Researcher: The target is a DUF4224 domain-containing protein from Burkholderiaceae.

Target sequence: MFLTDQELTELTGKRQNAARIRVLNSMGVQHKIRPDGSIAVLRAHVERIFGEKKSNPKMEWQPAWN

Starting antibody Fv, numbered sequentially along each chain: VH: QVQLQESGPGLVKPSETLSLTCTVSGGSIIGAGQQWGWIRQPPGKGLEWIGSILGTIFSNYNPSLKSRVTISVDTSKNQFSLKMNSMTAADTAVYYCARNGNAYDSSGTLVILREFDYWGQGTLVTVSS VL: QSALTQPPSVSGAPGQRVAISCTGSSANIGEDNYVHWYQQLPRTAPKLLIYGNNKRPSGVPDRFSGSQSGTSASLVITGLQPEDEADYFCQSYDYGLYANVFGTGTKVTVL

Backbone model:
Amino acid sequence: MFLTDQELTELTGKRQNAARIRVLNSMGVQHKIRPDGSIAVLRAHVERIFGEKKSNPKMEWQPAWN
Amino acid sequence: QVQLQESGPGLVKPSETLSLTCTVSGGSIIGAGQQWGWIRQPPGKGLEWIGSILGTIFSNYNPSLKSRVTISVDTSKNQFSLKMNSMTAADTAVYYCARNGNAYDSSGTLVILREFDYWGQGTLVTVSS
Amino acid sequence: QSALTQPPSVSGAPGQRVAISCTGSSANIGEDNYVHWYQQLPRTAPKLLIYGNNKRPSGVPDRFSGSQSGTSASLVITGLQPEDEADYFCQSYDYGLYANVFGTGTKVTVL
């Protein structure tokens, strides 16, 4: 199942597809662009990233609160 | 700055359902993979994670509670809620809502740490006949 | 059920060093897990004290430090102050359960 348009807004905080793509890239969320310009994101992929994926400590990181 | 506030009844009868709401102010409940959680603490005891939610897309629950817990979001009110069925005296606790923090690596990619960086002040729920 | 193990209490005099252990398993403390610490003052909500094993949020004094090795983590308080008298909880994510787990909690008493 793919995310709905509303769910893309909830995930990214953005309603415009160009802005959504920038946020999806910053989250490491894989996506495809359909022929009509809409964004395809698998629900199962989001569930794996946020629920199951182990942290990768290869890069230094900083909190987003700053 | 983000603030969280729990609201709901302080007294629940045994076998009934607890309903709590967390109101978020000073920031949006949606965006950039933001997750929100419920944690409880029986009086004089430790902290127990109940579950977390990312919009309407994804929820994750403590396996020991999963069968009787539902967390939901109302994006139009900037709120998320906890429903817990079949309450017993063992469920008497202070209930907290909290926000998960986000971190980014040097390439600007999200790193999910699962820490809770902002908490509500908590609400005591007593289960008593 | 699943909880990280902490000593029930530790104590020290003002100015001394105390350490709090947080012991888990390979599923919840290791190279792929981060340990976070919370301070809970009496009758207040927990406050994030240390995240990502060893990082301090803004406003947390540098006398608080964290570390992780093997399947254990440690919170160290140097220069112990009366206001540090509180409960302290560790927390991690258990990849066997896909669940956040908290430590059993440690009461720090300042003598």

Modeller: Every structure and outcome here is a computed prediction, untested by experiment.

Researcher: The first mutant has light-chain D32E and Y95R. Asp32 in CDR-L1 rests against target Lys54, and Tyr95 in CDR-L3 against target Glu52 and Lys54. How would binding shift?

Modeller: It would likely weaken, so the start remains the working design. Glu32 makes a backbone hydrogen bond to target Lys53, which Arg95 only grazes. Both lose their packing on target Lys54, and arginine may be unwelcome beside lysines.

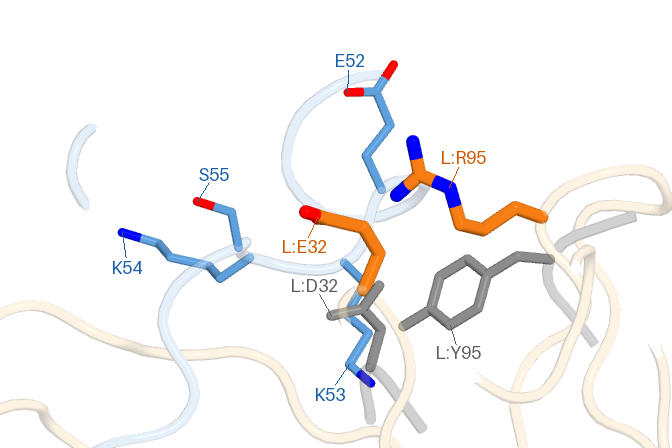
Light-chain Y95R and D32E by target Glu52 to Ser55, with old side chains gray, new ones orange and target residues blue. Throughout, dashed lines are the polar contacts of just the one model drawn; the text follows the consensus of the predictions, so the two can differ.

Researcher: Heavy-chain Ala32 in CDR-H1 brushes the target around Leu11, and Ala103 in CDR-H3 lies on target Trp61. How would A32G with A103G fare?

Modeller: Likely on par with the working design, which stays. Gly32 forms a backbone hydrogen bond with target Leu11, while Gly103 loses its packing on target Trp61. The gain and loss may cancel.

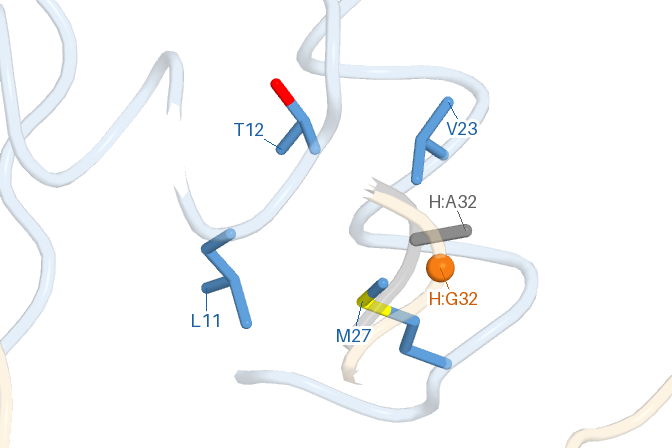
Heavy-chain A32G near target Leu11, Thr12, Val23 and Met27.

Researcher: Light-chain Tyr34 in CDR-L1 touches target Ser55, and Ser58 in CDR-L2 has no lasting contact. Should Y34W with S58T be avoided?

Modeller: No, predicted binding improves, and this becomes the working design. Trp34 reaches target Pro57 and Trp61, whose rings suit a broad aromatic partner. Thr58 makes no lasting contact, so the tryptophan is the likelier cause, though it is not tested alone.

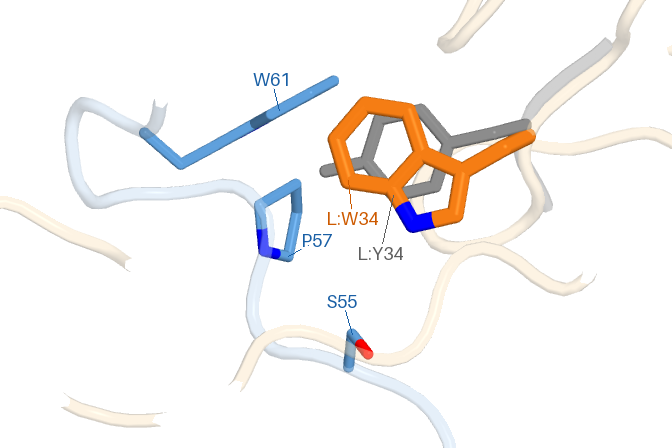
Light-chain Y34W beside target Ser55, Pro57 and Trp61.

Researcher: Light-chain Trp34 now lies on target Pro57 and Trp61, and framework Tyr51 on target Trp61 and Pro63. True or false: W34Y with Y51I strengthens binding.

Modeller: True, in the prediction, and both edits enter the working design. The restored Tyr34 now packs against target Trp61 and hydrogen-bonds to it. Ile51 keeps the contact with target Pro63, which light-chain Lys55 also gains. The smaller isoleucine may let this target strand settle more comfortably.

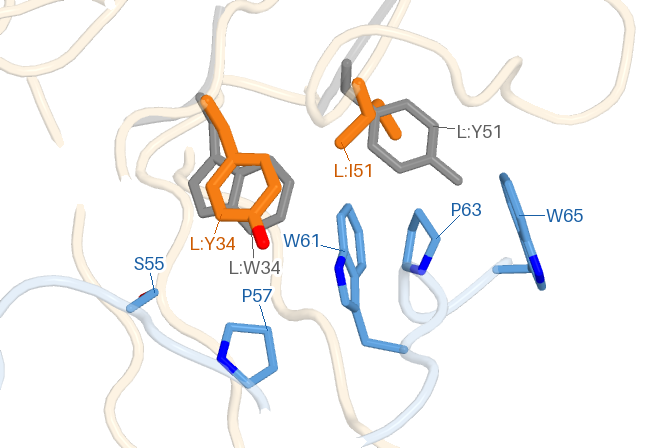
Light-chain W34Y and Y51I around target Pro57, Trp61 and Pro63.

Researcher: Heavy-chain Gly31 in CDR-H1 and Ser106 in CDR-H3 form backbone hydrogen bonds with target Glu10 and Glu60, respectively. With G31N and S106K, does the binder become less sticky?

Modeller: Yes, it is predicted to, so neither is kept. Both bonds disappear, as does the one from heavy-chain Ala32 to target Leu11. Glycine may allow a loop shape that asparagine disfavors, and Lys106 only skims target Glu60 despite their opposite charges.

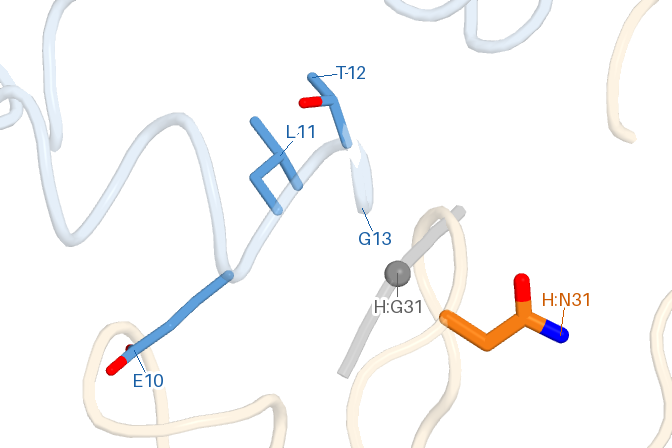
Heavy-chain G31N beside target Glu10 to Gly13.

Researcher: Heavy-chain Ile30 in CDR-H1 leans on target Glu10, and light-chain Thr58 grazes target Trp65. What would I30G with T58V do to binding?

Modeller: It would probably weaken sharply, and the working design stands. Gly30 loses contact, while Val58 grazes target Trp65 as before. That points to the isoleucine, which may both cover the glutamate's carbon chain and brace its own loop.

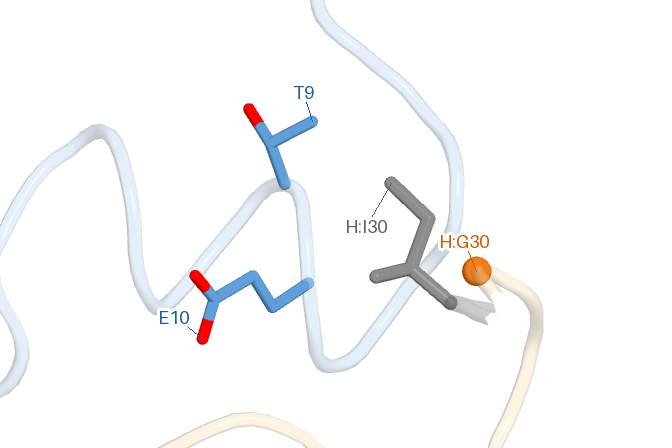
Heavy-chain I30G near target Thr9 and Glu10.

Researcher: In CDR-L3, light-chain Tyr95 lies along target Glu52, Lys53 and Lys54, and Tyr98 meets target Glu52. How would a mutant with Y95R and Y98W compare?

Modeller: Likely worse than the working design, so it is set aside. Trp98 holds target Glu52 and adds Gly51, but Arg95 has no stable contact. Losing the ring at 95 is a plausible cost, as in the first mutant.

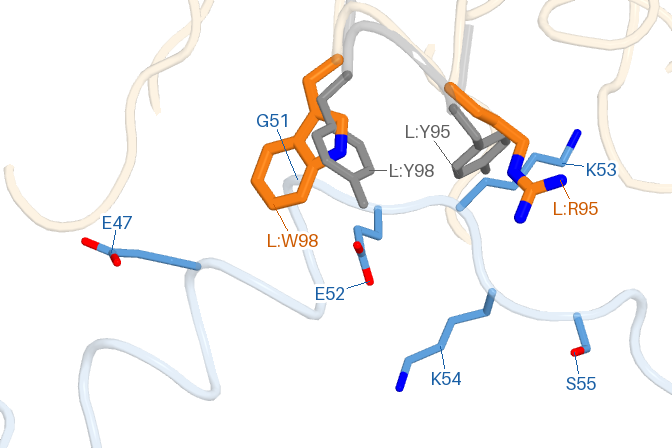
Light-chain Y95R and Y98W near target Glu47 and Gly51 to Ser55.

Researcher: Heavy-chain Ile57 in CDR-H2 sits among target Leu3, Glu7, Leu11 and Val46, with a backbone hydrogen bond to target Arg43. Light-chain Arg56 in CDR-L2 brushes target Trp65. Should I57Y with R56L be avoided?

Modeller: Not necessarily; the pair is predicted to be neutral, and is not adopted. Tyr57 keeps only target Leu3 and Glu7, and Leu56 has no lasting contact. The contacts don't explain why these losses cost so little.

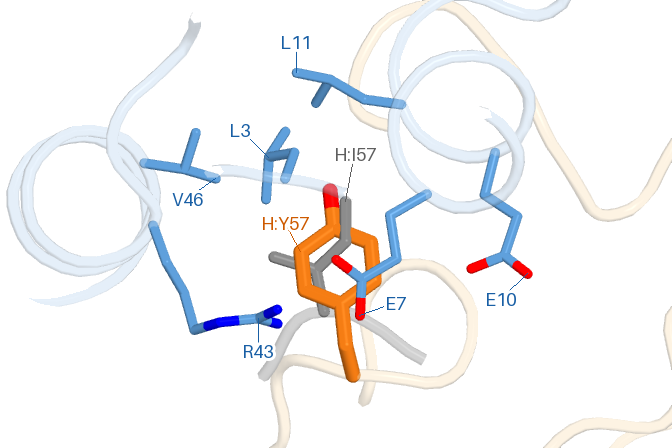
Heavy-chain I57Y among target Leu3, Glu7, Leu11, Arg43 and Val46.

Researcher: Take heavy-chain Ile57 again, on that same patch, and Arg114 in CDR-H3, which hydrogen-bonds to the backbone of target Phe50. True or false: I57H with R114L strengthens binding.

Modeller: False; predicted binding gets much weaker, and both are dropped. No reliable bound arrangement emerges, so there are no new contacts to read. Leucine's side chain cannot donate arginine's hydrogen bond, and histidine is more polar than isoleucine. Either could matter.

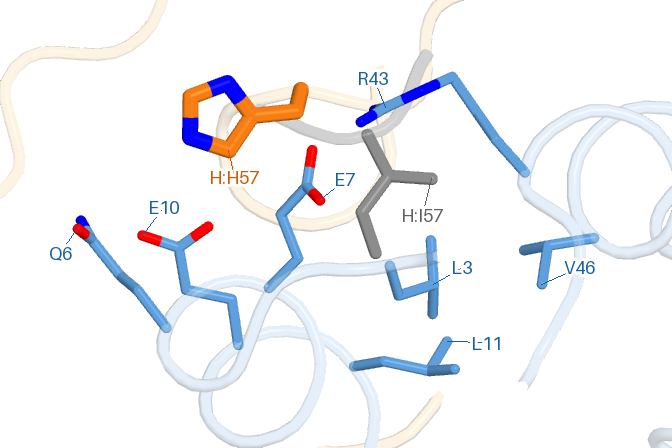
Heavy-chain I57H with target Leu3, Glu7, Leu11, Arg43 and Val46.

Researcher: Heavy-chain Ala103 rests on target Trp61, and light-chain Tyr95 on target Glu52 to Lys54. Do A103D and Y95R make the binder less sticky?

Modeller: Yes, according to the prediction, so the working design is unchanged. Asp103 touches target Trp61 and Pro63, a rather nonpolar setting for a charge, and Arg95 just skims target Lys54. Every mutant with Y95R has done worse, which casts suspicion on it, though it always has a companion.

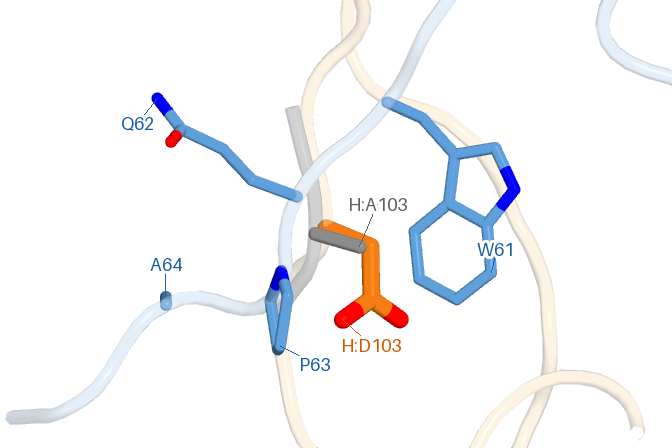
Heavy-chain A103D beside target Trp61 to Ala64.

Researcher: Heavy-chain Tyr104 in CDR-H3 pairs its backbone with target Gln62 and covers target Ala64, while Ile57 occupies the patch by target Leu11 and Val46. How would binding respond to I57M and Y104T?

Modeller: It would likely weaken, and neither goes forward. Thr104 keeps the backbone bond but loses target Ala64. Met57 adds target Glu10 but gives up Val46 and Arg43. Tyr57 loses those too in a neutral mutant, so the missing ring at 104 may matter more.

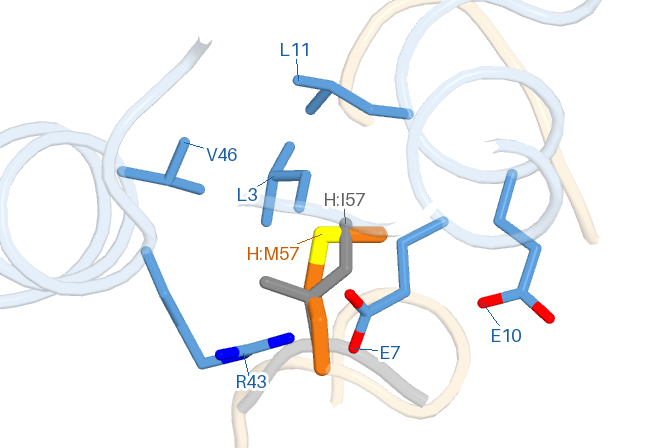
Heavy-chain I57M among target Leu3, Glu7, Glu10, Leu11, Arg43 and Val46.

Researcher: Heavy-chain Asp105 in CDR-H3 touches target Met59 and Trp61. Light-chain Lys55 in CDR-L2 lies over target Trp61 and Pro63 and hydrogen-bonds to the Trp61 backbone. Where would D105E with K55E stand?

Modeller: Likely far below the working design, which is retained. Glu55 loses contact and Glu105 only brushes target Ser26. Heavy-chain Asn102 and Tyr104 also lose their backbone bonds to target Ala64 and Gln62. Glutamate cannot replace lysine as a donor, and together the edits seem to loosen the whole strand.

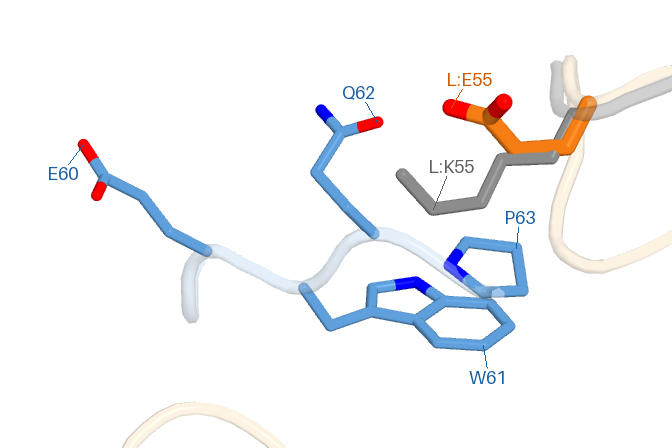
Light-chain K55E near target Glu60 to Pro63.

Researcher: Heavy-chain Leu54 in CDR-H2 touches target Leu11 and Phe50, and light-chain Tyr95 spans target Glu52 to Lys54. Should L54M with Y95D be avoided?

Modeller: Yes, modelled binding drops, so both are left out. Met54 keeps the same partners. Asp95 forms a salt bridge with target Lys54 but loses Glu52 and Lys53. With either charge at 95 doing worse, the ring's broad coverage may matter more than charge pairing.

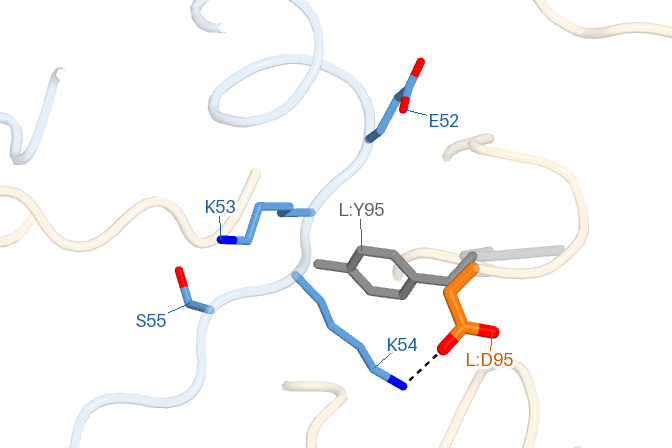
Light-chain Y95D beside target Glu52 to Ser55.

Researcher: In CDR-H2, heavy-chain Leu54 sits against target Leu11 and Phe50, while Thr56 holds target Glu10 through packing and backbone and side-chain hydrogen bonds. True or false: L54K with T56G strengthens binding.

Modeller: False; it is expected to be much weaker, and the mutant is discarded. Its position on the target is too uncertain to assign contacts. Lysine would probably bring a charge into an oily site, and glycine removes threonine's hydroxyl.

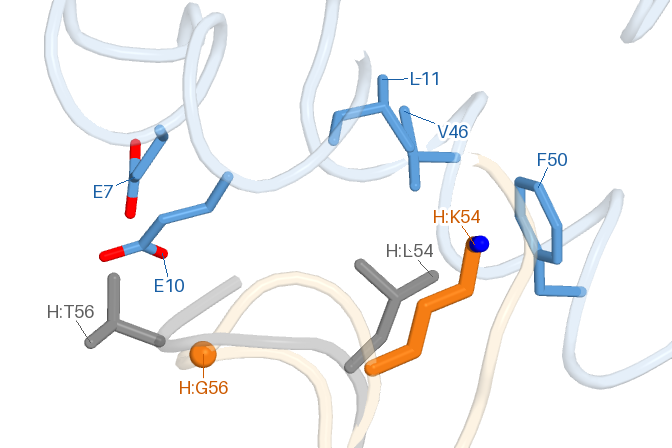
Heavy-chain L54K and T56G, laid onto the earlier design's pose, near target Glu10, Leu11 and Phe50.

Researcher: Light-chain Arg56 grazes target Trp65, and Tyr98 rests on target Glu52. Is the binder less sticky with R56K and Y98D?

Modeller: Yes, much less in the prediction, so the working design holds. Lys56 behaves like the arginine, but Asp98 puts a negative charge close to target Glu52, and light-chain Tyr93 loses its packing on target Gly51. Repulsion is the likeliest explanation.

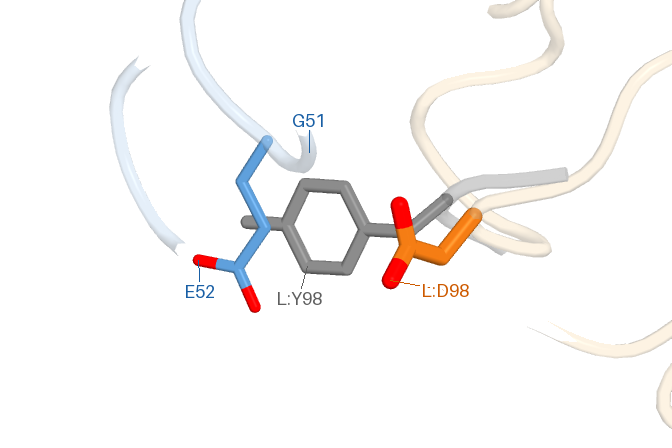
Light-chain Y98D near target Gly51 and Glu52.

Researcher: Heavy-chain Asn102 in CDR-H3 makes a backbone hydrogen bond with target Ala64, and light-chain Thr58 brushes target Trp65. How would N102D with T58D shift binding?

Modeller: It would probably stay about the same, and neither is carried forward. Both aspartates keep those contacts, though heavy-chain Gln35 loses target Phe50 and light-chain Lys55 loses target Pro63. A backbone bond and a glancing touch plausibly tolerate such swaps.

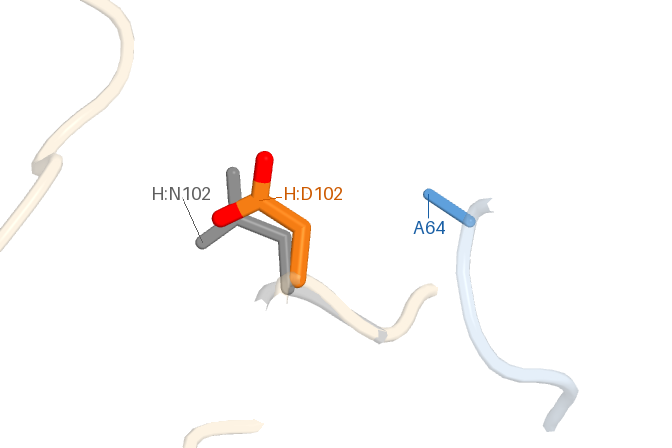
Heavy-chain N102D beside target Ala64.

Researcher: Which design comes out best overall?

Modeller: The fourth mutant, which differs from the start only by light-chain Y51I and S58T. It is predicted to bind better than the start, with a confidently modelled interface.

Its sequence: VH: QVQLQESGPGLVKPSETLSLTCTVSGGSIIGAGQQWGWIRQPPGKGLEWIGSILGTIFSNYNPSLKSRVTISVDTSKNQFSLKMNSMTAADTAVYYCARNGNAYDSSGTLVILREFDYWGQGTLVTVSS VL: QSALTQPPSVSGAPGQRVAISCTGSSANIGEDNYVHWYQQLPRTAPKLLIIGNNKRPTGVPDRFSGSQSGTSASLVITGLQPEDEADYFCQSYDYGLYANVFGTGTKVTVL

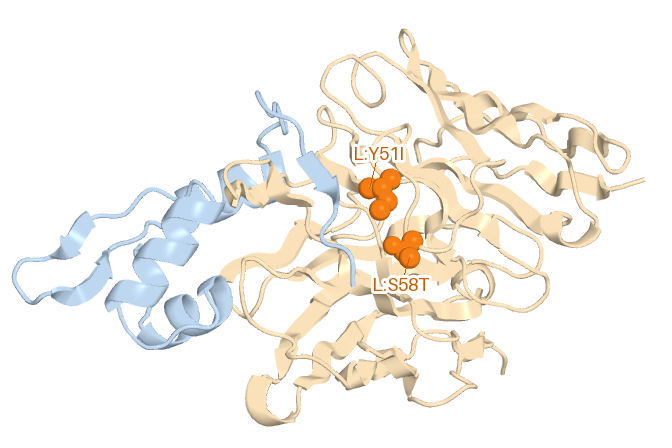
The whole final complex, target pale blue and binder pale orange, with side chains that differ from the start as orange spheres.

Researcher: What does this target want from a binder?

Modeller: Since the edits come in pairs, single-position preferences are inferences. At the target's helices, the predictions favor hydrophobic heavy-chain Ile30, Leu54 and Ile57, with Gly31 and Thr56 hydrogen-bonding to target Glu10. Target Phe50 is surrounded by heavy-chain Leu54, Phe58, Leu110 and Ile112, and Arg114 donates a hydrogen bond to its backbone.

Along target Glu60 to Ala64, they favor backbone pairing with heavy-chain Asn102, Tyr104 and Ser106. Target Trp61 and Pro63 suit light-chain Tyr34 and Ile51 together, plus Lys55 as a donor. Target Glu52 to Lys54 appears to prefer aromatic rings at light-chain 95 and 98.

They disfavor either charge at light-chain 95, acids at light-chain 55 or 98, lysine at heavy-chain 54, and trimming heavy-chain Ile30 or Thr56 to glycine.